The target is bacterial primosomal protein N, with this sequence: MEYPPFVRLANVLIWGRDERAIKSLGNEFFSDIKKEVEKRGCKGWAIFPPTACVLSRLKGVWRYHLLIKAPVGDDISSVLAPLFRARKSIEGVQVSLDIDPISLL

The starting antibody Fv, numbered sequentially along each chain, was: VH: EVQLEESGPELVRPGTSVKISCKASGYTFTDYVTGWVKQRPGHGFEWIGDIYIIYGALTNNEKFRGKAILTADTSSSTAYMQLSSLTSEDSAVYFCARRFIGMTSYDYWGQGTSVTVSS VL: DIVLTQAAFSNPVTLGASASISCRSSKSLEDIIGNNNLYWYLQKPGQSPQLLIYQGSNRDSGAPDRFSGSGSGTDFTLRISRVEAEDVGVYYCAQKFDGRITFGGGTKLEIK

Modelled complex:
């Protein structure tokens, strides 16, 4: 029996002009998400370390993203919602979330 | 300097296939998701699907399952869409577009490829 | 599926006047981080769509500053101050909230 044909990907993008703040927030999210996934006993999840993106058209804007993979039947939003609701706003730092069902062939 | 250059117009017969290309330049191809959107007169826009270039993964509108096959070649920074078993309902303008990974909006669109299916 | 509803036409506007275009979503578009995943595009005659507003109210860097977006949840408005002749075209709202992208039917802006 092959693996299920579908997974979900969640991409958390963190961007702004203060690279240190963005790196710090990215590492914080990574650590907090790993802890929450372990606490809930979420099987089949993979949380990847944040990576830097290439600068866009404007210099001085830094972009970090982290990837979360989960089984298609699991609710990524319910696991992540408490972490984002607890987030303190940081001036000049933006966060975006994109969750897709992905076909693995 | 950002460009998404789609292949030229296609006039094709029913029951055949067509493959549309979308060549990206002026940006890092793997930092973006490349998507495809269909536009027919009077029907607005229909999303076909997205390619996560960096992951080699797809997300598709189930309506186009079996109709549209999305691929990409990172070495040439080119995305492709193949439409199969063409009917008159496939006559449309097809756009490729990009969105930064983690963003949900397309921020740049190709010029569109007109496909006309005629008997 | 999330349905986005727009009127097919705005009332014709005089050059220099303000215009508003509405979009209603069948479900709330606010995500768990508080972003409203609603976007506005303009398609000028014979051209590809151009992003104007992302996440409900953020103006894209390529959009003129006379465009603004407002609203949250299910009700969104695109406002154009001082309408210019180049603003003629069809305005679409779009969303990507729950893994699928859908578009409104478009609202055609006409100049008196």

All structures and changes in binding described here were computed, and none was measured.

The first variant combined heavy-chain Tyr55Asp and Thr104Phe. Tyr55, in CDR-H2, had lain against the target's Leu9 and Leu67 and hydrogen-bonded to its Asn11, while Thr104, in CDR-H3, had touched its Asp98. The variant was predicted to bind far worse, and the starting design remained the parent. No reliable pose emerged. A charge beside two leucines and a bulky ring beside an aspartate were both plausible causes.

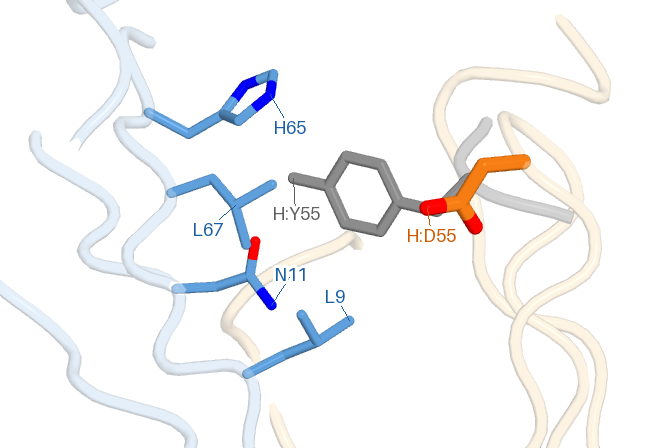
Heavy-chain Tyr55Asp overlaid on the parent's pose, with the old side chain in gray, the new one in orange and target Leu9, Asn11, His65 and Leu67 in blue. Here and below, any dashes link polar atoms that lie close in one sampled model; the text counts only contacts that most of the models share.

Heavy-chain Gly102Phe altered a CDR-H3 residue whose backbone had hydrogen-bonded to target Ser96. Predicted affinity decreased sharply, and the mutation was dropped. The model could not place the antibody with confidence. Glycine fits tight spaces and adopts backbone angles that other residues resist, and the loop may have needed either property.

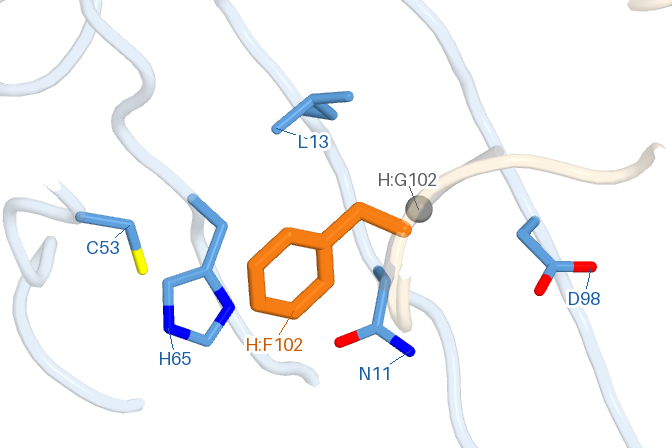
Heavy-chain Gly102Phe near target Asn11, Leu13, His65 and Asp98.

Next door, heavy-chain Ile101Val shortened a side chain that had rested against target Asn11 and His65. By the model, this variant was less likely to bind, so isoleucine stayed. Valine reached only Asn11, and hydrogen bonds to the backbone of target Val54 and Pro101 disappeared elsewhere. Removing one methyl group apparently loosened the fit beyond its own site.

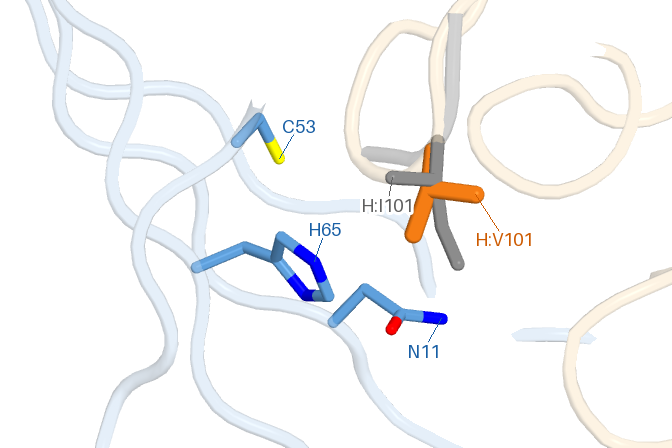
Heavy-chain Ile101Val with target Asn11, Cys53 and His65.

Heavy-chain Phe100Leu was then paired with light-chain Ile33Val. Phe100, in CDR-H3, had contacted target Leu13, Cys53 and Arg63, and Ile33, in CDR-L1, had contacted target Phe84, Val95 and Ser96. The pair was predicted to bind better and became the parent. Leu100 kept Leu13 and Arg63, while Val33 met Phe84 and Leu97. Heavy-chain Asp31 now touched target Cys53, and heavy-chain Gly56 gained a backbone hydrogen bond to target Leu105. Smaller hydrophobic side chains may have let the surfaces settle together, though neither mutation could be credited separately.

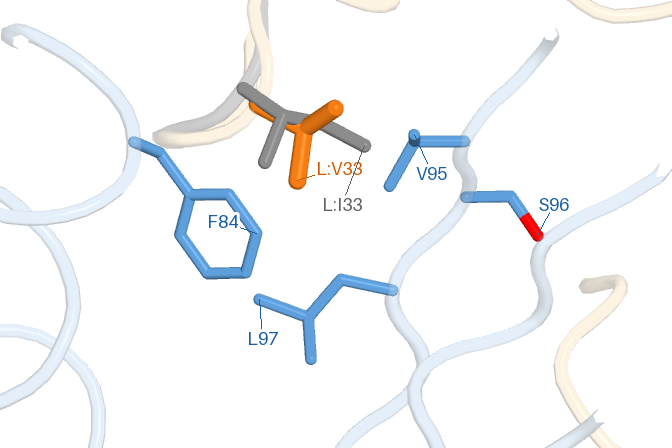
Light-chain Ile33Val with target Phe84, Val95, Ser96 and Leu97.

Heavy-chain Tyr52Lys replaced a CDR-H2 residue that had hydrogen-bonded to target Asp98 and Asp100 and leaned on Asp100 and Ile102. Predicted affinity increased, and the mutation was carried forward. Lysine lay along Asp100 and formed a salt bridge with it, although the new bond from heavy-chain Gly56 was lost. Heavy-chain Arg99 and light-chain Lys96 already paired with both aspartates, and this acidic patch seemed to favor another positive charge over a neutral hydrogen-bond donor.

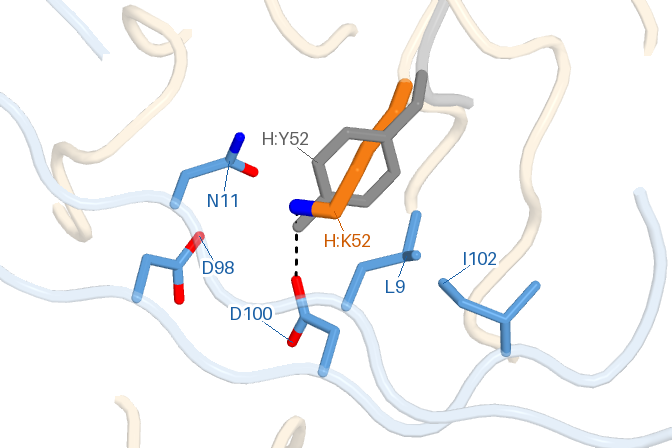
Heavy-chain Tyr52Lys with target Asp98, Asp100 and Ile102.

Further along CDR-H2 came heavy-chain Leu58Ile. The leucine had touched target Leu104 and made backbone-to-backbone hydrogen bonds with Ser103 and Leu104. Predicted binding was about the same, and the parent was kept. Isoleucine held the bond to Ser103 and shifted its side-chain contact to Leu105. An interaction made largely through the backbone could probably accommodate either isomer.

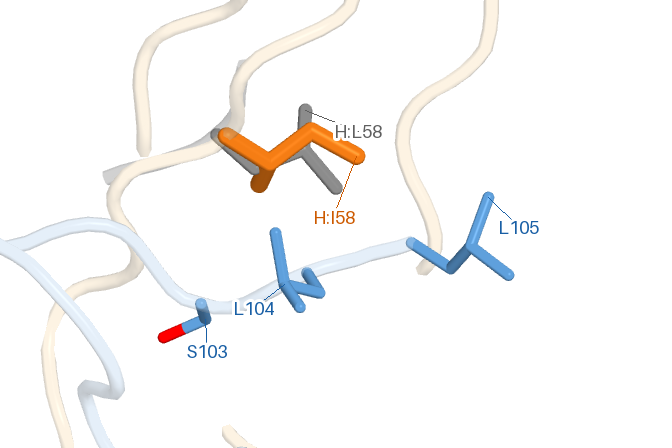
Heavy-chain Leu58Ile with target Ser103, Leu104 and Leu105.

Heavy-chain Ile54Leu changed a CDR-H2 residue with no consistent target contact. The model saw little difference in binding, and the mutation was not adopted. Leucine only grazed target His65, presumably too lightly to matter.

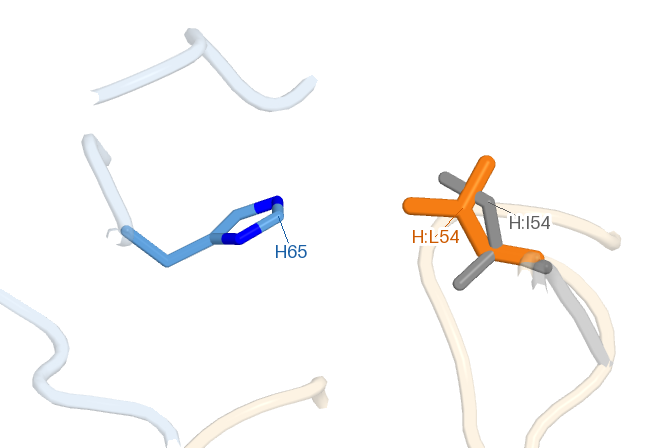
Heavy-chain Ile54Leu near target His65.

Heavy-chain Tyr55Thr and Leu100His were tested together. Tyr55 had bridged target Leu9, Leu67 and Asn11, and Leu100 had sat against target Leu13 and Arg63. This variant was much less likely to bind, by the model, and was discarded. Its pose was too uncertain to interpret. Threonine may have been too short to replace the ring, or histidine too polar beside Leu13.

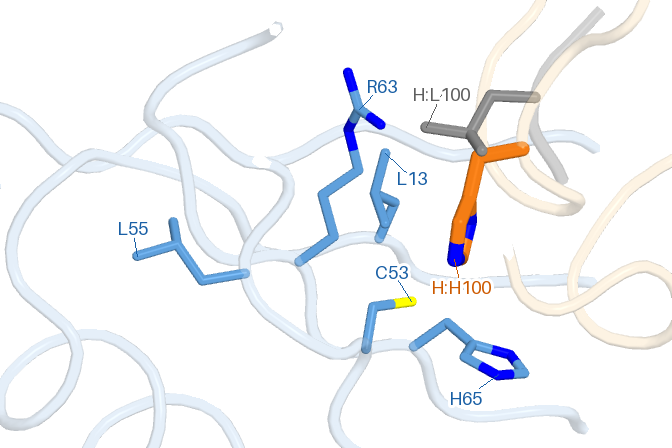
Heavy-chain Leu100His with target Leu13, Cys53, Leu55, Arg63 and His65.

Another variant joined heavy-chain Lys52Ile to Leu58Ile, altering the salt-bridge partner of target Asp100 and the backbone partner of target Ser103 and Leu104. It was predicted to bind worse, so the parent stood. Ile52 merely brushed target Leu9, Asn11 and Asp100, Ile58 kept only the bond to Leu104, and heavy-chain Tyr55 lost its bond to Asn11. Because Leu58Ile alone had made little difference, losing the lysine was the likelier cause.

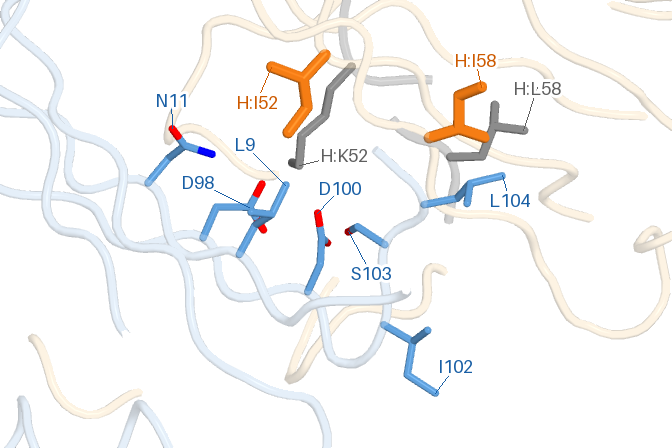
Heavy-chain Lys52Ile and Leu58Ile with target Asp98, Asp100, Ser103 and Leu104.

Heavy-chain Ile54Leu and Leu58Ile were also combined, the first at a position without steady contacts and the second alongside target Ser103 and Leu104. Predicted affinity hardly moved, and neither was retained. Leu54 again skimmed target His65, while Ile58 preserved both backbone bonds and the contact with Leu104. The two conservative swaps appeared to be tolerated together much as they had been separately.

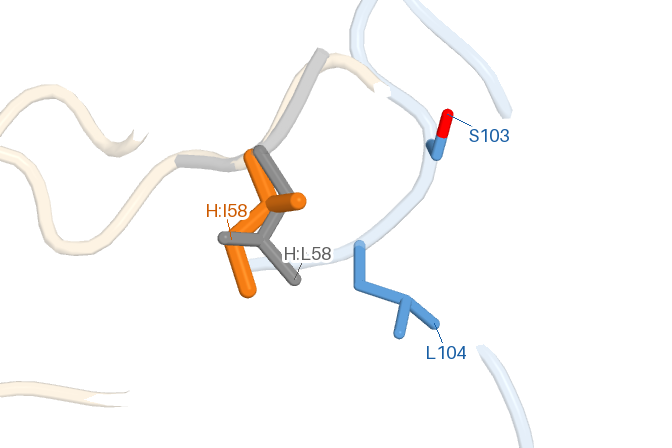
Heavy-chain Leu58Ile with target Ser103 and Leu104.

Light-chain Glu30Leu removed a charge from CDR-L1 at a position that had made no lasting contact with the target. The variant was predicted to bind about as well as the parent, which stayed in place. Leucine found no partner either, probably explaining the indifference. Heavy-chain Tyr55 lost touch with target Leu9, as it had in the preceding variant, suggesting that this one contact was dispensable.

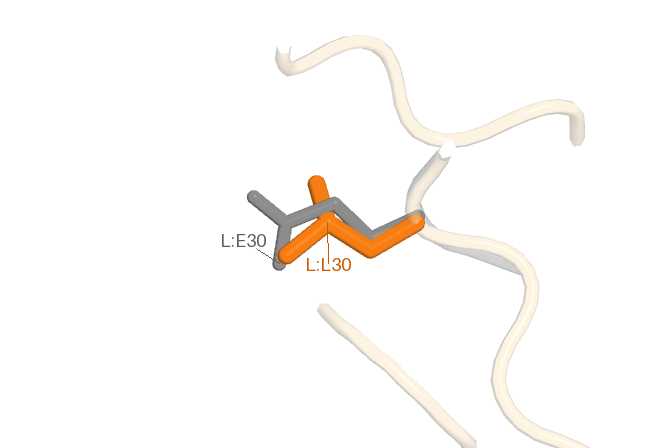
Light-chain Glu30Leu, with no target residue near enough to draw.

Heavy-chain Tyr32His was accompanied by the reversion Leu100Phe. Tyr32, in CDR-H1, had no regular target partner, whereas Leu100 had touched target Leu13 and Arg63. Predicted affinity decreased, and both mutations were set aside. His32 made no steady contact, Phe100 met only Arg63, and heavy-chain Leu58 lost its bond to target Ser103. This was consistent with leucine fitting better at position 100, although an indirect effect of His32 could not be excluded.

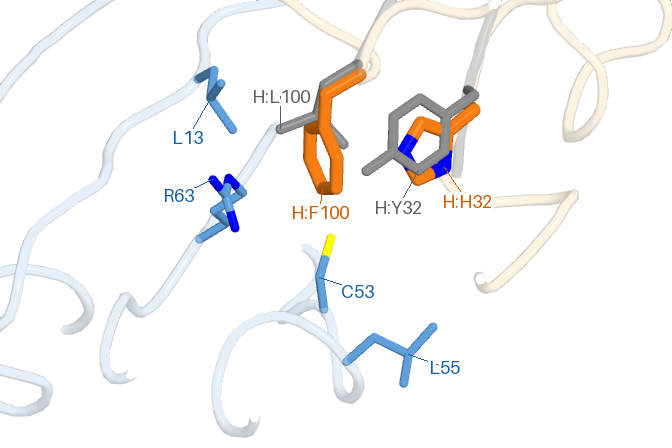
Heavy-chain Tyr32His and Leu100Phe with target Leu13, Cys53, Leu55 and Arg63.

Heavy-chain Gly102Asn came with light-chain Ile32Tyr. The glycine had bonded to target Ser96, and the isoleucine had nestled among target Ser77, Leu80, Ala81, Phe84 and Leu97. The model predicted far worse binding, and the parent was unchanged. No dependable complex was obtained. Asparagine may have disturbed the loop, as suspected for phenylalanine, and tyrosine may have overfilled the mostly hydrophobic pocket between helix and strand.

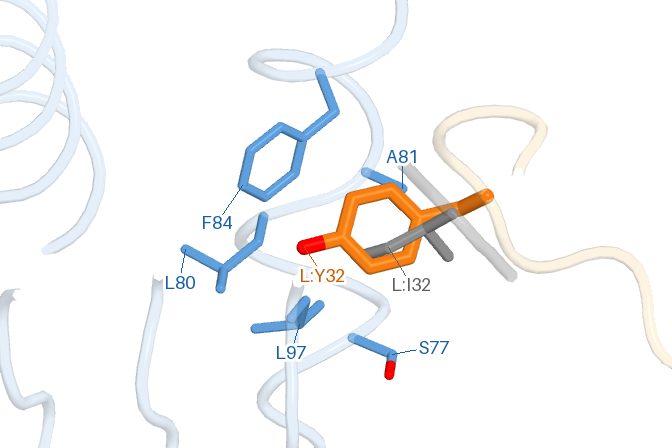
Light-chain Ile32Tyr overlaid on the parent's pose, with target Ser77, Leu80, Ala81, Phe84 and Leu97.

Heavy-chain Asp31Ile and Arg99Gly removed two charges. Asp31, in CDR-H1, had touched target Cys53 and hydrogen-bonded to the backbone of Val54, while Arg99, in CDR-H3, had formed salt bridges with target Asp98 and Asp100. Predicted affinity fell steeply, and the pair was rejected. The model settled on no convincing pose. Neither new side chain could make its predecessor's polar interactions, so either loss might have been responsible.

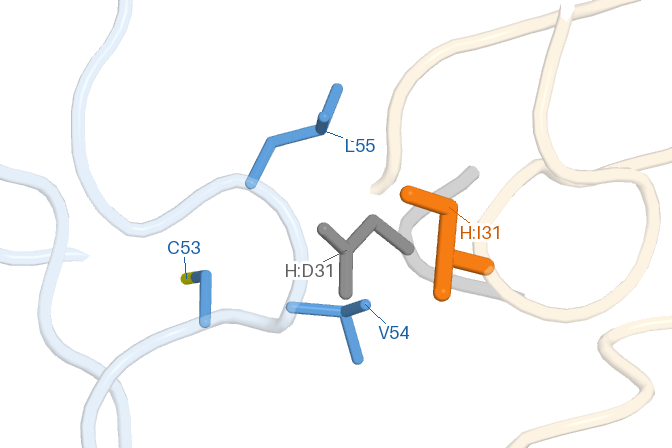
Heavy-chain Asp31Ile with target Cys53, Val54 and Leu55.

Light-chain Asn35Leu changed a CDR-L1 residue that had hydrogen-bonded to the backbone of target Val95. The variant was predicted to bind much worse, so asparagine was kept. Leucine made only glancing contact with Val95, and heavy-chain contacts with target Leu9, Pro101 and Ile102 were lost. Although similar in size, leucine has no amide to satisfy an exposed backbone group, and that bond probably helped to position the whole antibody.

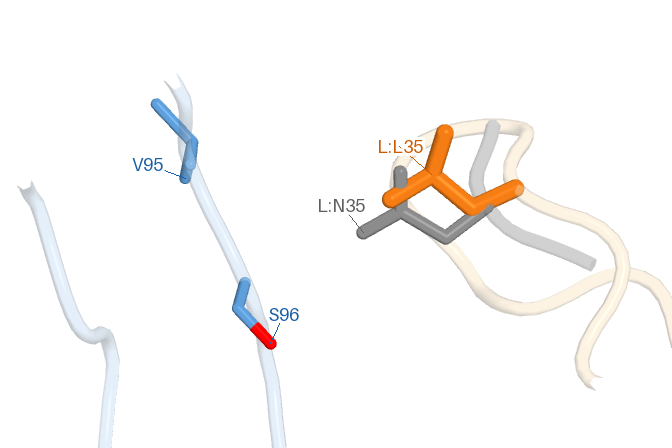
Light-chain Asn35Leu with target Val95 and Ser96.

Heavy-chain Lys52Trp and Ile101His introduced rings where lysine had paired with target Asp100 and isoleucine had contacted target Asn11 and His65. The model rated this variant far less likely to bind, and it went no further. Trp52 touched target Leu9 and Asp100, hydrogen-bonding to the latter, but offered no salt bridge. His101 scarcely reached target Asn11 and Leu13, and heavy-chain Tyr55 lost its bond to Asn11. The missing charge and a poorer fit at position 101 may both have contributed.

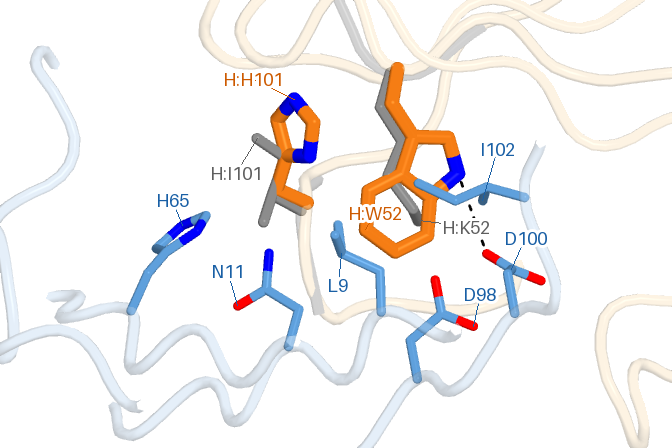
Heavy-chain Lys52Trp and Ile101His with target Leu9, Asn11, His65 and Asp100.

Heavy-chain Tyr32Glu was combined with Ala57Pro. Tyr32 had lacked a steady contact, and Ala57, in CDR-H2, had rested on target Ile102. Predicted affinity decreased, leaving the parent in place. Glu32 gained a salt bridge to target Arg63, but Pro57 only just reached Ile102, and heavy-chain Asp31 and Tyr55 lost their hydrogen bonds to the target. Proline may have strained its loop, or glutamate displaced the neighboring Asp31. In either case, the new salt bridge did not seem to compensate.

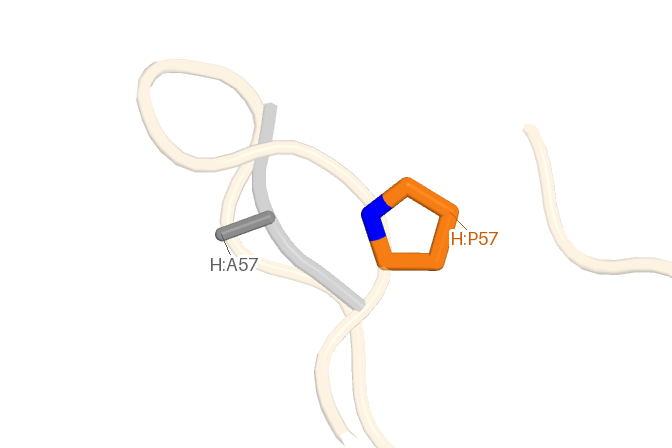
Heavy-chain Ala57Pro with the parent overlaid on the new pose and no target residue near enough to draw.

The best design overall carried heavy-chain Tyr52Lys and Phe100Leu with light-chain Ile33Val. It had a confidently modelled interface and was predicted to bind far better than the starting antibody.

Its sequence was: VH: EVQLEESGPELVRPGTSVKISCKASGYTFTDYVTGWVKQRPGHGFEWIGDIKIIYGALTNNEKFRGKAILTADTSSSTAYMQLSSLTSEDSAVYFCARRLIGMTSYDYWGQGTSVTVSS VL: DIVLTQAAFSNPVTLGASASISCRSSKSLEDIVGNNNLYWYLQKPGQSPQLLIYQGSNRDSGAPDRFSGSGSGTDFTLRISRVEAEDVGVYYCAQKFDGRITFGGGTKLEIK

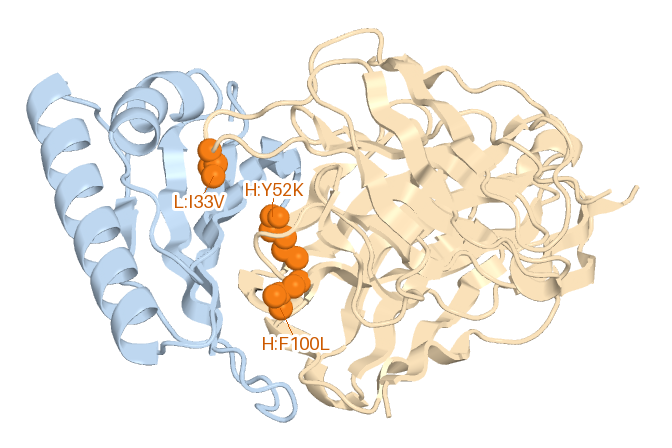
The final complex, with the target in pale blue, the antibody in pale orange and the mutated side chains as orange spheres.

For this target, the predictions favored positive charge around Asp98 and Asp100, supplied by heavy-chain Lys52 and Arg99 and light-chain Lys96. They favored aliphatic side chains of the right size on two other surfaces: heavy-chain Leu100 and Ile101 against target Asn11, Leu13, Arg63 and His65, and light-chain Ile32 and Val33 around target Phe84 and Leu97. Light-chain Asn35 was best left polar for the backbone of target Val95, and heavy-chain position 102 best left as glycine. Heavy-chain Tyr55 and Asp31 also looked worth keeping for their hydrogen bonds, though they were changed only in pairs.

Conservative swaps at heavy-chain 54 and 58, and leucine at light-chain 30, made little predicted difference. The changes to avoid, by the model, were giving up the charge at heavy-chain 52, shortening heavy-chain Ile101, adding a side chain at heavy-chain 102, and replacing a polar partner of the target's backbone with a hydrophobic one.